# A minibinder against a DsrE family protein from Klebsiella pneumoniae

The starting design was a 92-residue minibinder that met its target, a DsrE family protein from Klebsiella pneumoniae, with both strands and helices.

Target sequence: MKLLIQVTCGTENPTKSALAFLLARTAVEEGNTVTLFLAGDGVTLIRDQTIESVVGLGTGKLKEHLDVLLKAGVKIYLST

Starting design: GKNISALTDKEEAELKKSVKDPAKYRKAIAAVKEKLMKRVLKRLGIKEDDKSPEAQEIIDSLRKAAAAKGPEEKLFYKPAKGGYIYMNISSN

Co-folded model of the target and the binder:
């Protein structure tokens, strides 16, 4: 299946932000084609100065999830 | 604009050819979203009936993500071979 996962929360909610990337990671690991779309506050999540700092309570490290997504070739788009 | 919501002419034409049963397509989409939600909860060790505030926040975020409909789902209601499934994680 092809999935489009949009994320509009940012670093103000690290649990949800990490969860969004974990959702995308889980979908890829299930064999789906995933596109990730970062909009609103979500555009800040992948900045070099912030990606290491986003750790969700119970949802893990955003950077860890992102690394899996990038290795899998997931397309990540930013809204302007 | 949301560039990833735009369909190519070929994708749109394929959508129009493949649609036979919109209700069956919506049911299939719902099943995929539900499976993904359950897989995420299983990975996190969270049962769907967990009443802790932390677990409820995660469960609620996933349920809202599954309930969201993308522009293509809202505008077309037409399943296509190779169409996409929309999910959204928001601050609300």
């Amino acid at each position: 299946m092809k999935l489009l996962i949009q994320v509009t929360c940012g670093t103000e909610n690290p649990t949800k932000s990490a969860l969004a990337f974990l959702l995308a990671r889980t979908a890829v690991e299930e064999g789906n084609t995933v596109t990730l779309f970062l909009a609103g506050d979500g555009v800040t999540l992948i900045r070099d100065q912030t990606i290491e700092s986003v750790v969700g309570l119970g949802t893990g490290k955003l950077k860890e999830h992102l690394d899996v997504l990038l290795k899998a070739g997931v397309k990540i788009y930013l809204s302007t | 604009g949301k560039n990833i919501s735009a369909l190519t002419d070929k994708e749109e034409a394929e959508l129009k050819k493949s649609v036979k049963d919109p209700a069956k397509y919506r049911k299939a989409i719902a099943a995929v979203k539900e499976k993904l939600m359950k897989r995420v909860l299983k990975r996190l060790g969270i049962k769907e009936d967990d009443k802790s505030p932390e677990a409820q926040e995660i469960i609620d975020s996933l349920r809202k993500a599954a309930a969201a409909k993308g522009p293509e789902e809202k505008l077309f209601y037409k399943p296509a071979k190779g169409g996409y499934i929309y999910m959204n994680i928001s601050s609300n």

The binder's second strand, Ile85 to Ile89, paired through backbone hydrogen bonds with the target's Lys2, Leu4, Gln6 and Thr8. Its second and third helices covered a largely hydrophobic target surface around Leu19, Leu22, Leu23 and Thr26, edged by salt bridges from binder Arg39 and Arg43 to target Glu30 and Glu29. In the binder's first strand, Ile4 rested against the target's Leu4, Phe37 and Tyr77.

All structures and binding effects here, however believable, were computed rather than measured. Each mutant was made from the best design up to that point, the current lead, and compared with it.

## 1. Position 30

Swapping Ala30 to Glu, in the binder's second helix, was predicted to improve binding, and this mutant became the current lead. Neither side chain made steady contact with the target. Elsewhere, binder Asn3 gained a hydrogen bond to the backbone of target Leu70 and contact with Gly73, while binder Ile4 reached Leu70. Binder Arg43 lost its hydrogen bond to target Thr26. Any benefit was presumably indirect.

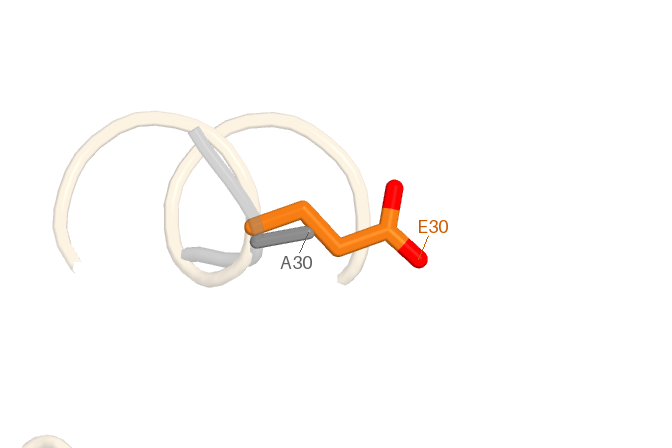
Ala30 to Glu, with the old side chain gray and the new one orange; target residues, blue in these close-ups, are too distant to appear. Each close-up shows one of several predicted models, with close polar atoms joined by dashes; only those that persist from model to model count as bonds in the text.

## 2. Position 85

Predicted affinity fell with Ile85 to Val, in the binder's second strand. Valine kept the backbone bonds to target Lys2 and Leu4, still touched Met1 and also met Leu3. The contacts offered no clear explanation, although the smaller side chain may have filled the space less well.

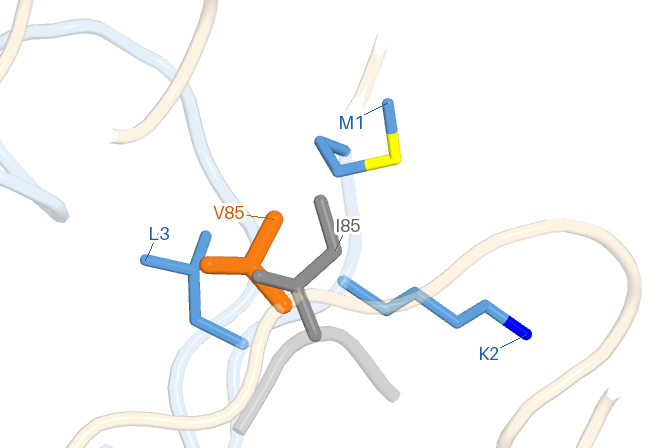
Ile85 to Val beside target Met1, Lys2 and Leu3.

## 3. Positions 5, 7 and 91

Together, Ser5 to Thr, Leu7 to Lys and Ser91 to Thr were predicted to impair binding. Binder residues 5 and 7 lost their backbone pairing with target Ile76 and Leu78, and lysine abandoned leucine's place against Phe37 and Tyr77. Thr91 touched target Cys9 but lacked serine's backbone bond to Lys16. A charge probably suited the aromatic patch poorly, though no swap was tested alone.

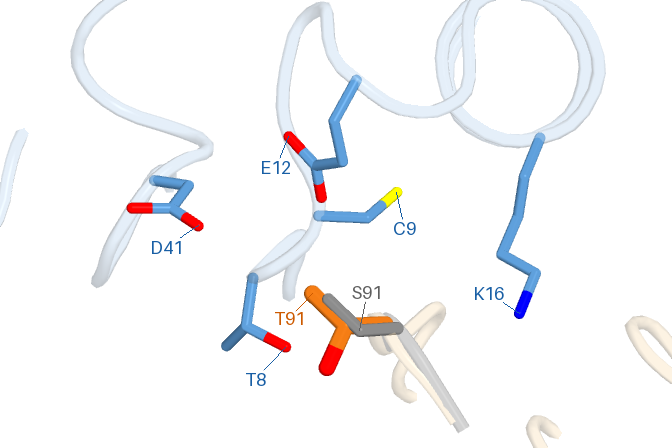
Ser91 to Thr with target Thr8, Cys9, Glu12, Lys16 and Asp41.

## 4. Positions 40, 82 and 92

Combining Val40 to Asp, Gly82 to Ile and Asn92 to Gln sharply lowered predicted affinity. No reliable bound arrangement emerged. Binder Val40 had lain against target Leu23 and Thr26, where burying a carboxylate would be costly. The loop residues Gly82 and Asn92 had made backbone bonds to target Lys2 and Lys16, so their replacement may also have mattered.

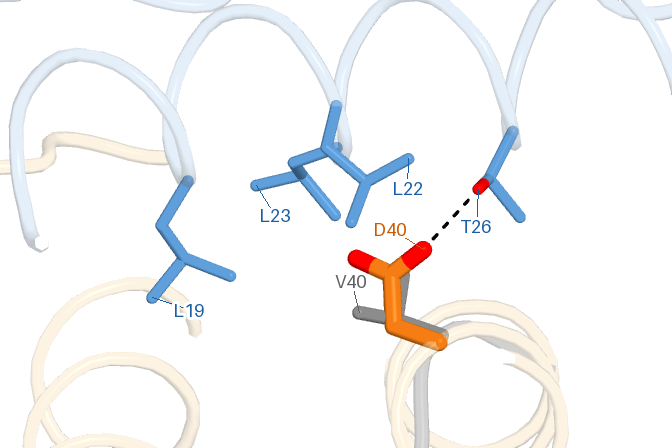
Val40 to Asp with target Leu19, Leu22, Leu23 and Thr26.

## 5. Positions 7, 62 and 86

Leu7 to Asn, Leu62 to Pro and Tyr86 to Trp were jointly predicted to impair binding severely. The mutant could not be placed on the target with confidence. Each swap carried a risk: asparagine put a polar group where leucine had met target Phe37 and Tyr77, proline could distort the helix covering Leu19, and tryptophan added bulk where tyrosine had hydrogen-bonded to Gln6.

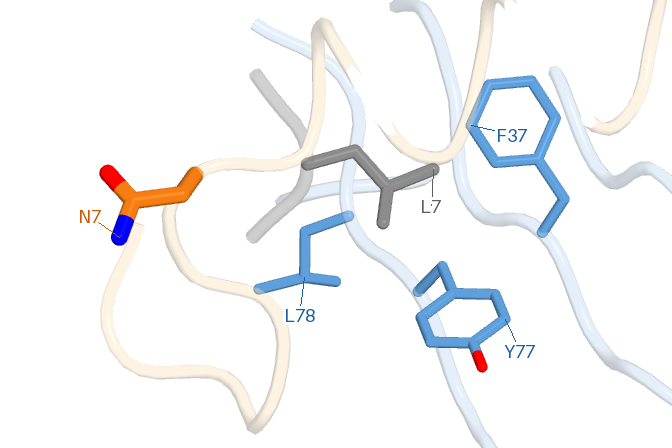
Leu7 to Asn, laid onto the earlier design's pose, with target Phe37, Tyr77 and Leu78.

## 6. Position 88

With Asn88 to Asp, in the binder's second strand, predicted affinity dropped. Aspartate stayed against target Gln6 and added a hydrogen bond to it. Farther away, however, binder Ile4, Glu12 and Leu15 lost contacts with target Leu78, Ser79 and Leu4, respectively. Those losses may have outweighed the new bond.

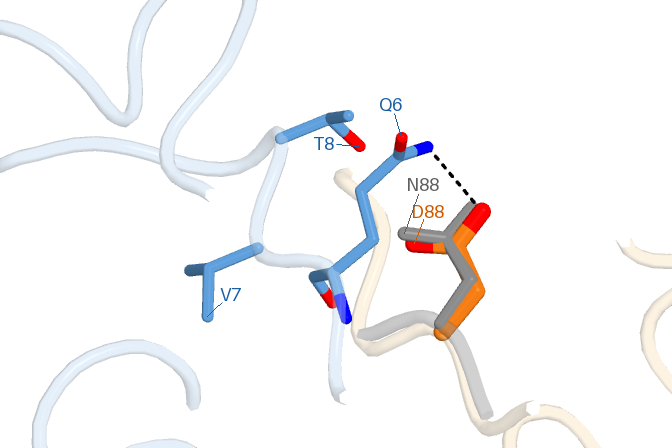
Asn88 to Asp beside target Gln6, Val7 and Thr8.

## 7. Position 32

Enlarging Val32 to Ile, in the second helix, was predicted to impair binding. Both side chains touched target Met1, so the local contacts did not explain the decline. Binder Asn3, meanwhile, let go of target Leu70, Gly73 and Ile76, suggesting a looser hold near the first strand.

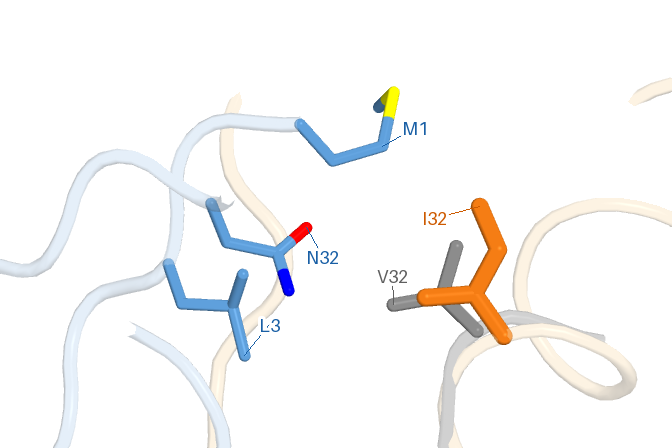
Val32 to Ile with target Met1, Leu3 and Asn32.

## 8. Positions 61, 84 and 89

The mutant carrying Ser61 to Ala, Tyr84 to Leu and Ile89 to Gln had lower predicted affinity. Ala61 still touched target Lys16, but Leu84 gave up tyrosine's contact with Leu3 and its hydrogen bond to Thr35. Gln89 preserved the strand pairing while losing target Leu23, plausibly because a polar amide suited that hydrophobic neighbor poorly. The separate effects remained unknown.

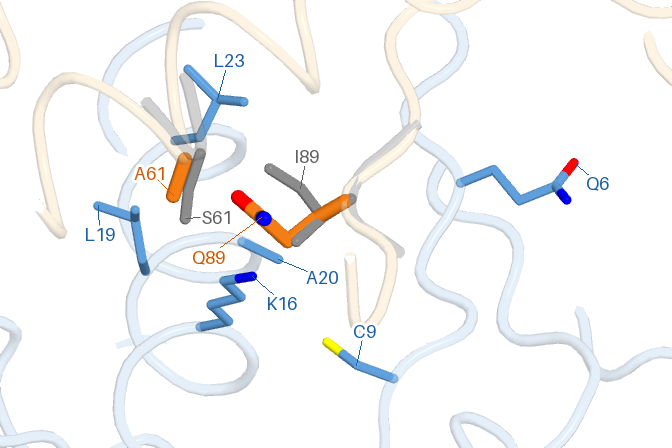
Ile89 to Gln and Ser61 to Ala among target Gln6, Cys9, Lys16, Leu19, Ala20 and Leu23.

## 9. Position 4

Changing Ile4 to Leu, in the first strand, was predicted to impair binding. In the current lead, isoleucine nestled among target Ile46, Leu70, Ile76 and Leu78. Leucine found no lasting partner, and neighboring binder Asn3 also detached. Since the two side chains are isomers, shape or isoleucine's preference for strands probably made the difference.

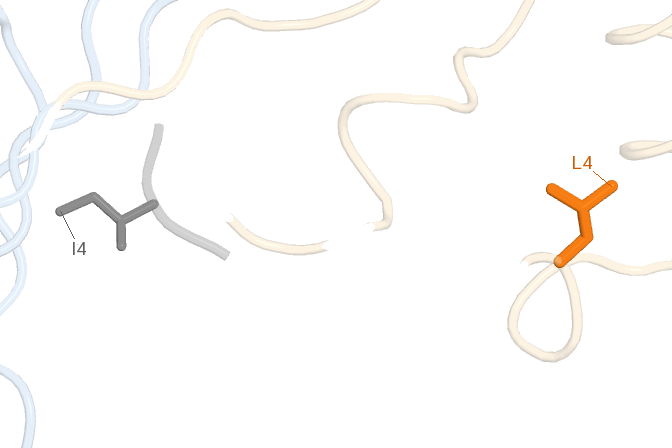
Ile4 to Leu, with the old binder laid onto the new pose and no target residue near enough to draw.

## 10. Positions 6, 81 and 88

Predicted affinity declined when Ala6 to Pro, Lys81 to Glu and Asn88 to Asp were combined. Proline lost alanine's glancing contact with target Leu78 and, being poorly suited to strands, may have disturbed the pairing around it. Binder residue 81 stayed clear of the target, and Asp88 remained against Gln6. Binder Asn3 and Glu12 lost their bonds to target Leu70 and Ser79.

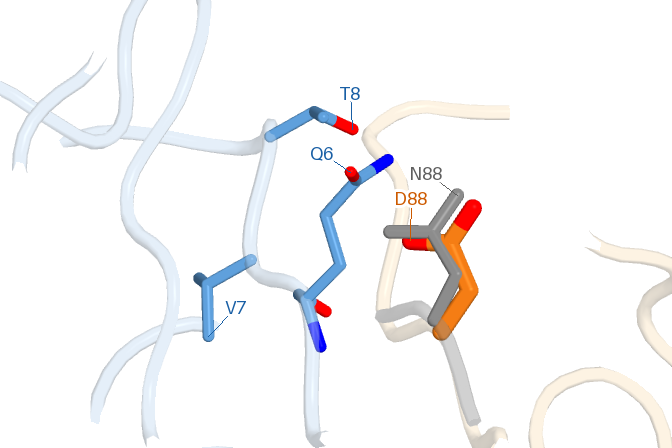
Asn88 to Asp in this triple mutant, with target Gln6, Val7 and Thr8.

## 11. Position 84

Tyr84 to Val, just before the second strand, was predicted to impair binding. Valine still met target Lys2, Leu3 and Leu4 but could neither reach nor hydrogen-bond to Thr35. Binder Gly82 also lost its backbone bond to target Lys2. Tyrosine's long ring and hydroxyl seemed to help seat this loop.

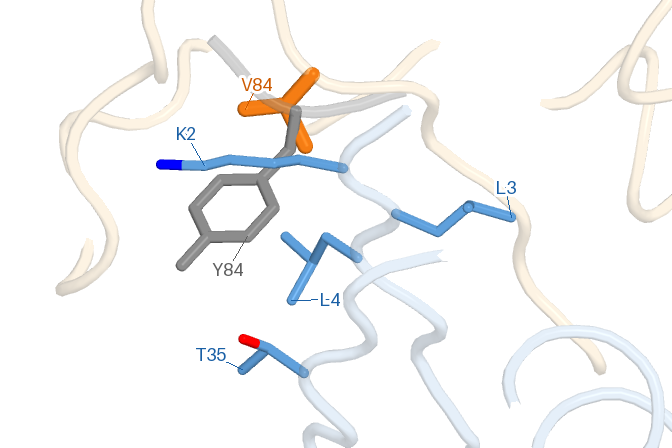
Tyr84 to Val with target Lys2, Leu3, Leu4 and Thr35.

## 12. Position 36

Predicted affinity fell steeply with Leu36 to Pro. Leucine had reached from the binder's second helix across target Leu23, Thr26 and Ala27, whereas proline touched only Ala27. Despite new contacts from binder Val40, Arg43 and Leu62, the swap probably cost both hydrophobic burial and helix stability.

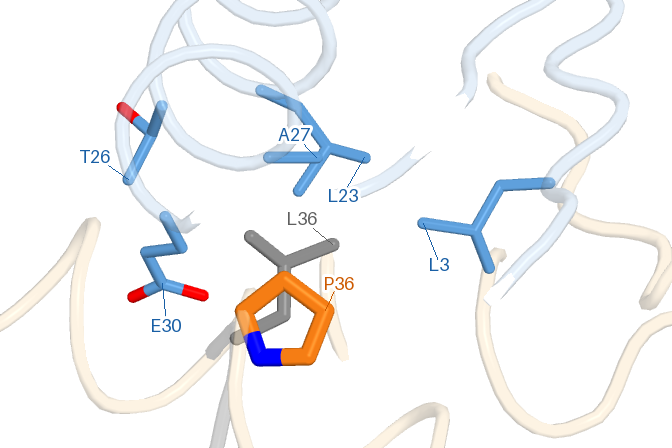
Leu36 to Pro facing target Leu3, Leu23, Thr26, Ala27 and Glu30.

## 13. Position 43

Swapping Arg43 to His, farther along that helix, was predicted to impair binding. Histidine kept contact with target Leu22 but lost Arg25 and the salt bridge to Glu29, and binder Asn3 again came away. Arginine's reach and charge were apparently worth the repulsion from the target's nearby Arg25.

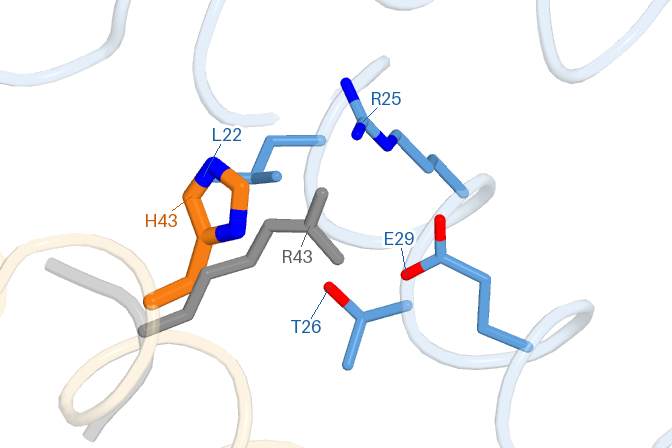
Arg43 to His with target Leu22, Arg25, Thr26 and Glu29.

## 14. Position 19

The loop swap Val19 to Ile lowered predicted affinity. Valine had only brushed target Leu4, and isoleucine made no stable contact. The binder shifted on the target, and its Asn3 lost hold of Leu70, Gly73 and Ile76. The small local change did not account for this movement.

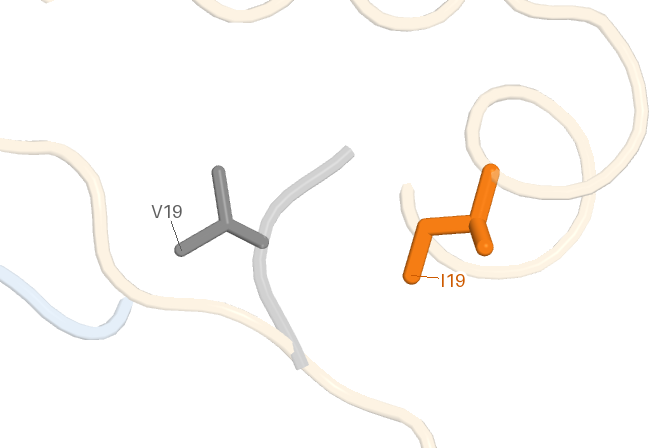
Val19 to Ile, with the old binder laid onto the new pose and no target residue within drawing range.

## 15. Position 12

Glu12 to Phe, in the first helix, was predicted to impair binding. Phenylalanine still lay against target Phe37 but could not reproduce glutamate's hydrogen bond to Ser79. Binder Leu15 also lost contact with that target ring, perhaps crowded out by the new one.

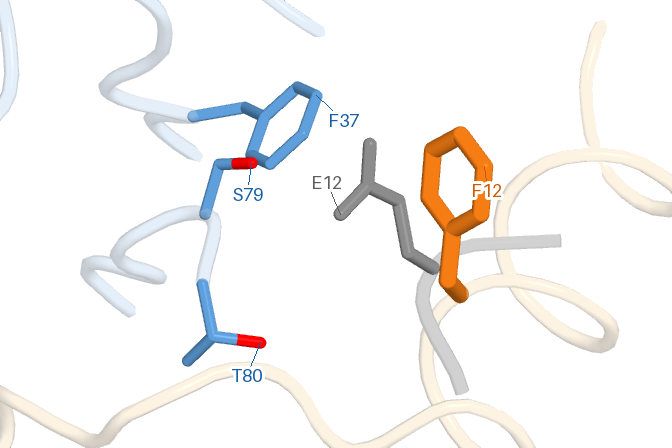
Glu12 to Phe beside target Phe37, Ser79 and Thr80.

## 16. Positions 57, 62 and 88

A large fall in predicted affinity followed Glu57 to Gln, Leu62 to Met and Asn88 to Thr. Locally, each appeared to gain: Gln57 grazed target Thr15 as well as Asn13, Met62 extended from Leu19 to Leu23, and Thr88 hydrogen-bonded to the Gln6 backbone. Binder Leu15, Gly82 and Tyr84 lost contacts along target Lys2 to Leu4, but these did not clearly explain so large a drop.

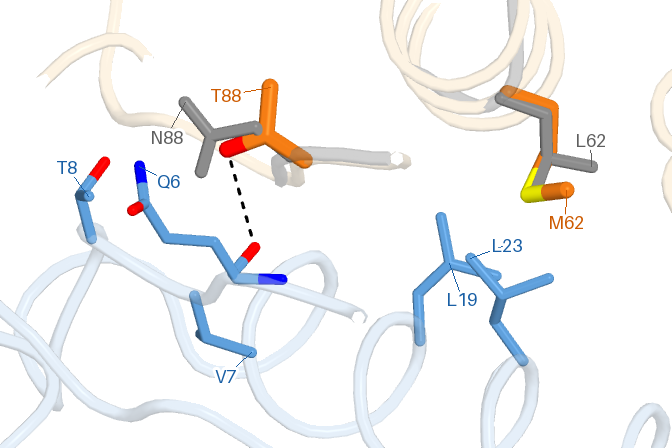
Leu62 to Met and Asn88 to Thr with target Gln6, Val7, Thr8, Leu19 and Leu23.

## 17. Positions 6, 16 and 43

Ala6 to Lys, Lys16 to Val and Arg43 to Asn were together predicted to impair binding. Binder Lys6 leaned against target Leu78, and binder Asp9 gained a hydrogen bond to Thr80, while Val16 lost a faint contact with Phe37. Asn43 only skimmed target Thr26 and Glu29. As with histidine, the missing salt bridge was a likely contributor.

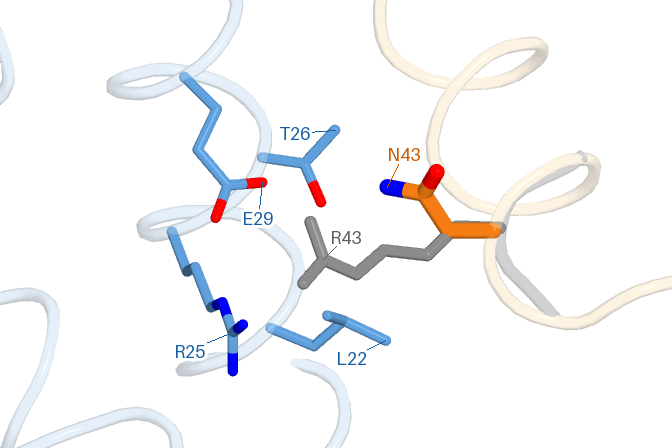
Arg43 to Asn with target Leu22, Arg25, Thr26 and Glu29.

## 18. Positions 6, 25 and 88

Ala6 to Val, Tyr25 to Glu and Asn88 to Asp were together predicted to improve binding, and all three passed into the current lead. Valine, which suits strands, turned a marginal contact with target Leu78 into a firm one. Binder residue 25 had no steady partner before or after, and Asp88 stayed against target Gln6. Because Asp88 alone had been unfavorable, the gain probably came from the other swaps or from the combination.

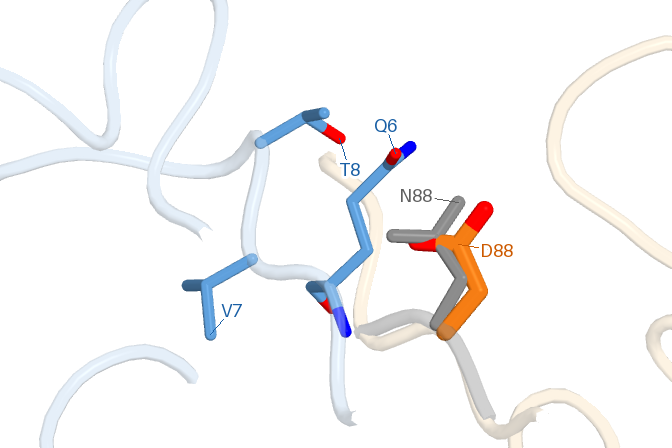
Asn88 to Asp, one of this mutant's three swaps, beside target Gln6, Val7 and Thr8.

## 19. Positions 6, 84 and 88

With Val6 to Asn, Tyr84 to Gln and Asp88 to Tyr, predicted affinity plunged. Asn6 still touched target Leu78, Gln84 retained tyrosine's partners, and Tyr88 added a hydrogen bond to target Thr8. Binder Gly82 lost its bond to target Lys2, but the contacts otherwise explained little. Polar amides may have been poor substitutes beside the target's leucines.

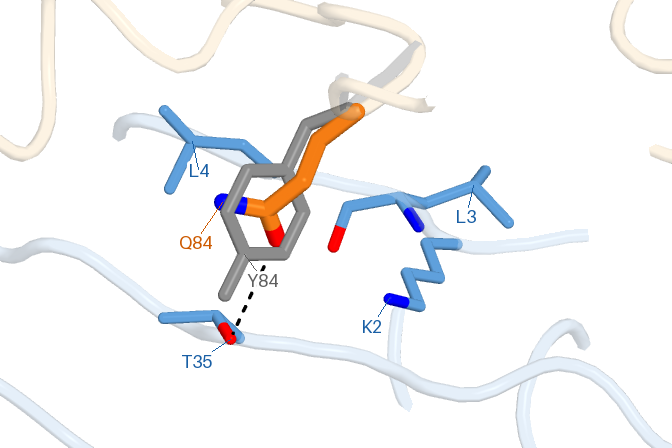
Tyr84 to Gln with target Lys2, Leu3, Leu4 and Thr35.

## The resulting design

The best design was mutant 18, carrying Ala6 to Val, Tyr25 to Glu, Ala30 to Glu and Asn88 to Asp. Its interface was modelled with confidence, and its predicted binding was far better than the starting design's.

Final design: GKNISVLTDKEEAELKKSVKDPAKERKAIEAVKEKLMKRVLKRLGIKEDDKSPEAQEIIDSLRKAAAAKGPEEKLFYKPAKGGYIYMDISSN

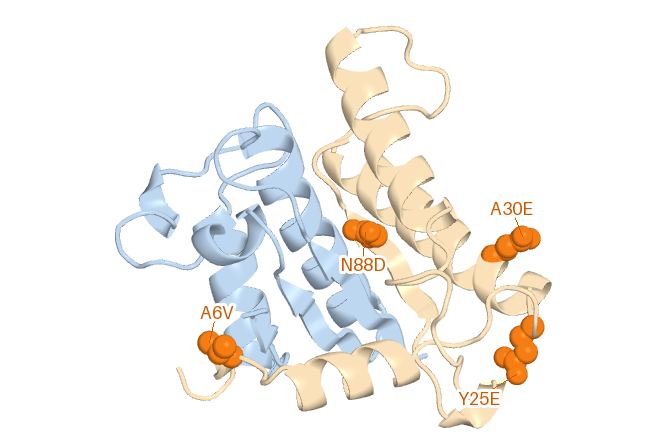
The final complex, with the target pale blue, the binder pale orange and the side chains that differ from the start as orange spheres.

## What this target wants from a binder

The predictions favored strand pairing in two places: binder residues 3 to 7 along target Ile76 to Leu78, and residues 85 to 89 along target Lys2 to Thr8. The first seemed delicate, since even distant swaps often dislodged binder Asn3. It did best with branched hydrophobic side chains, Ile4, Val6 and Leu7, supported by binder Glu12 bonding to target Ser79. The second favored Ile85 and a tyrosine at 84 reaching target Thr35.

Over the target's Leu19, Leu22 and Leu23, the preferred design kept nonpolar residues at binder positions 36, 40, 62 and 89, with the long, positive Arg43 bridging to target Glu29. The predictions argued against proline in the contacting helices and strands and, less directly, against polar groups on hydrophobic patches. Even conservative swaps could lower predicted affinity, and an extra hydrogen bond was no guarantee of raising it.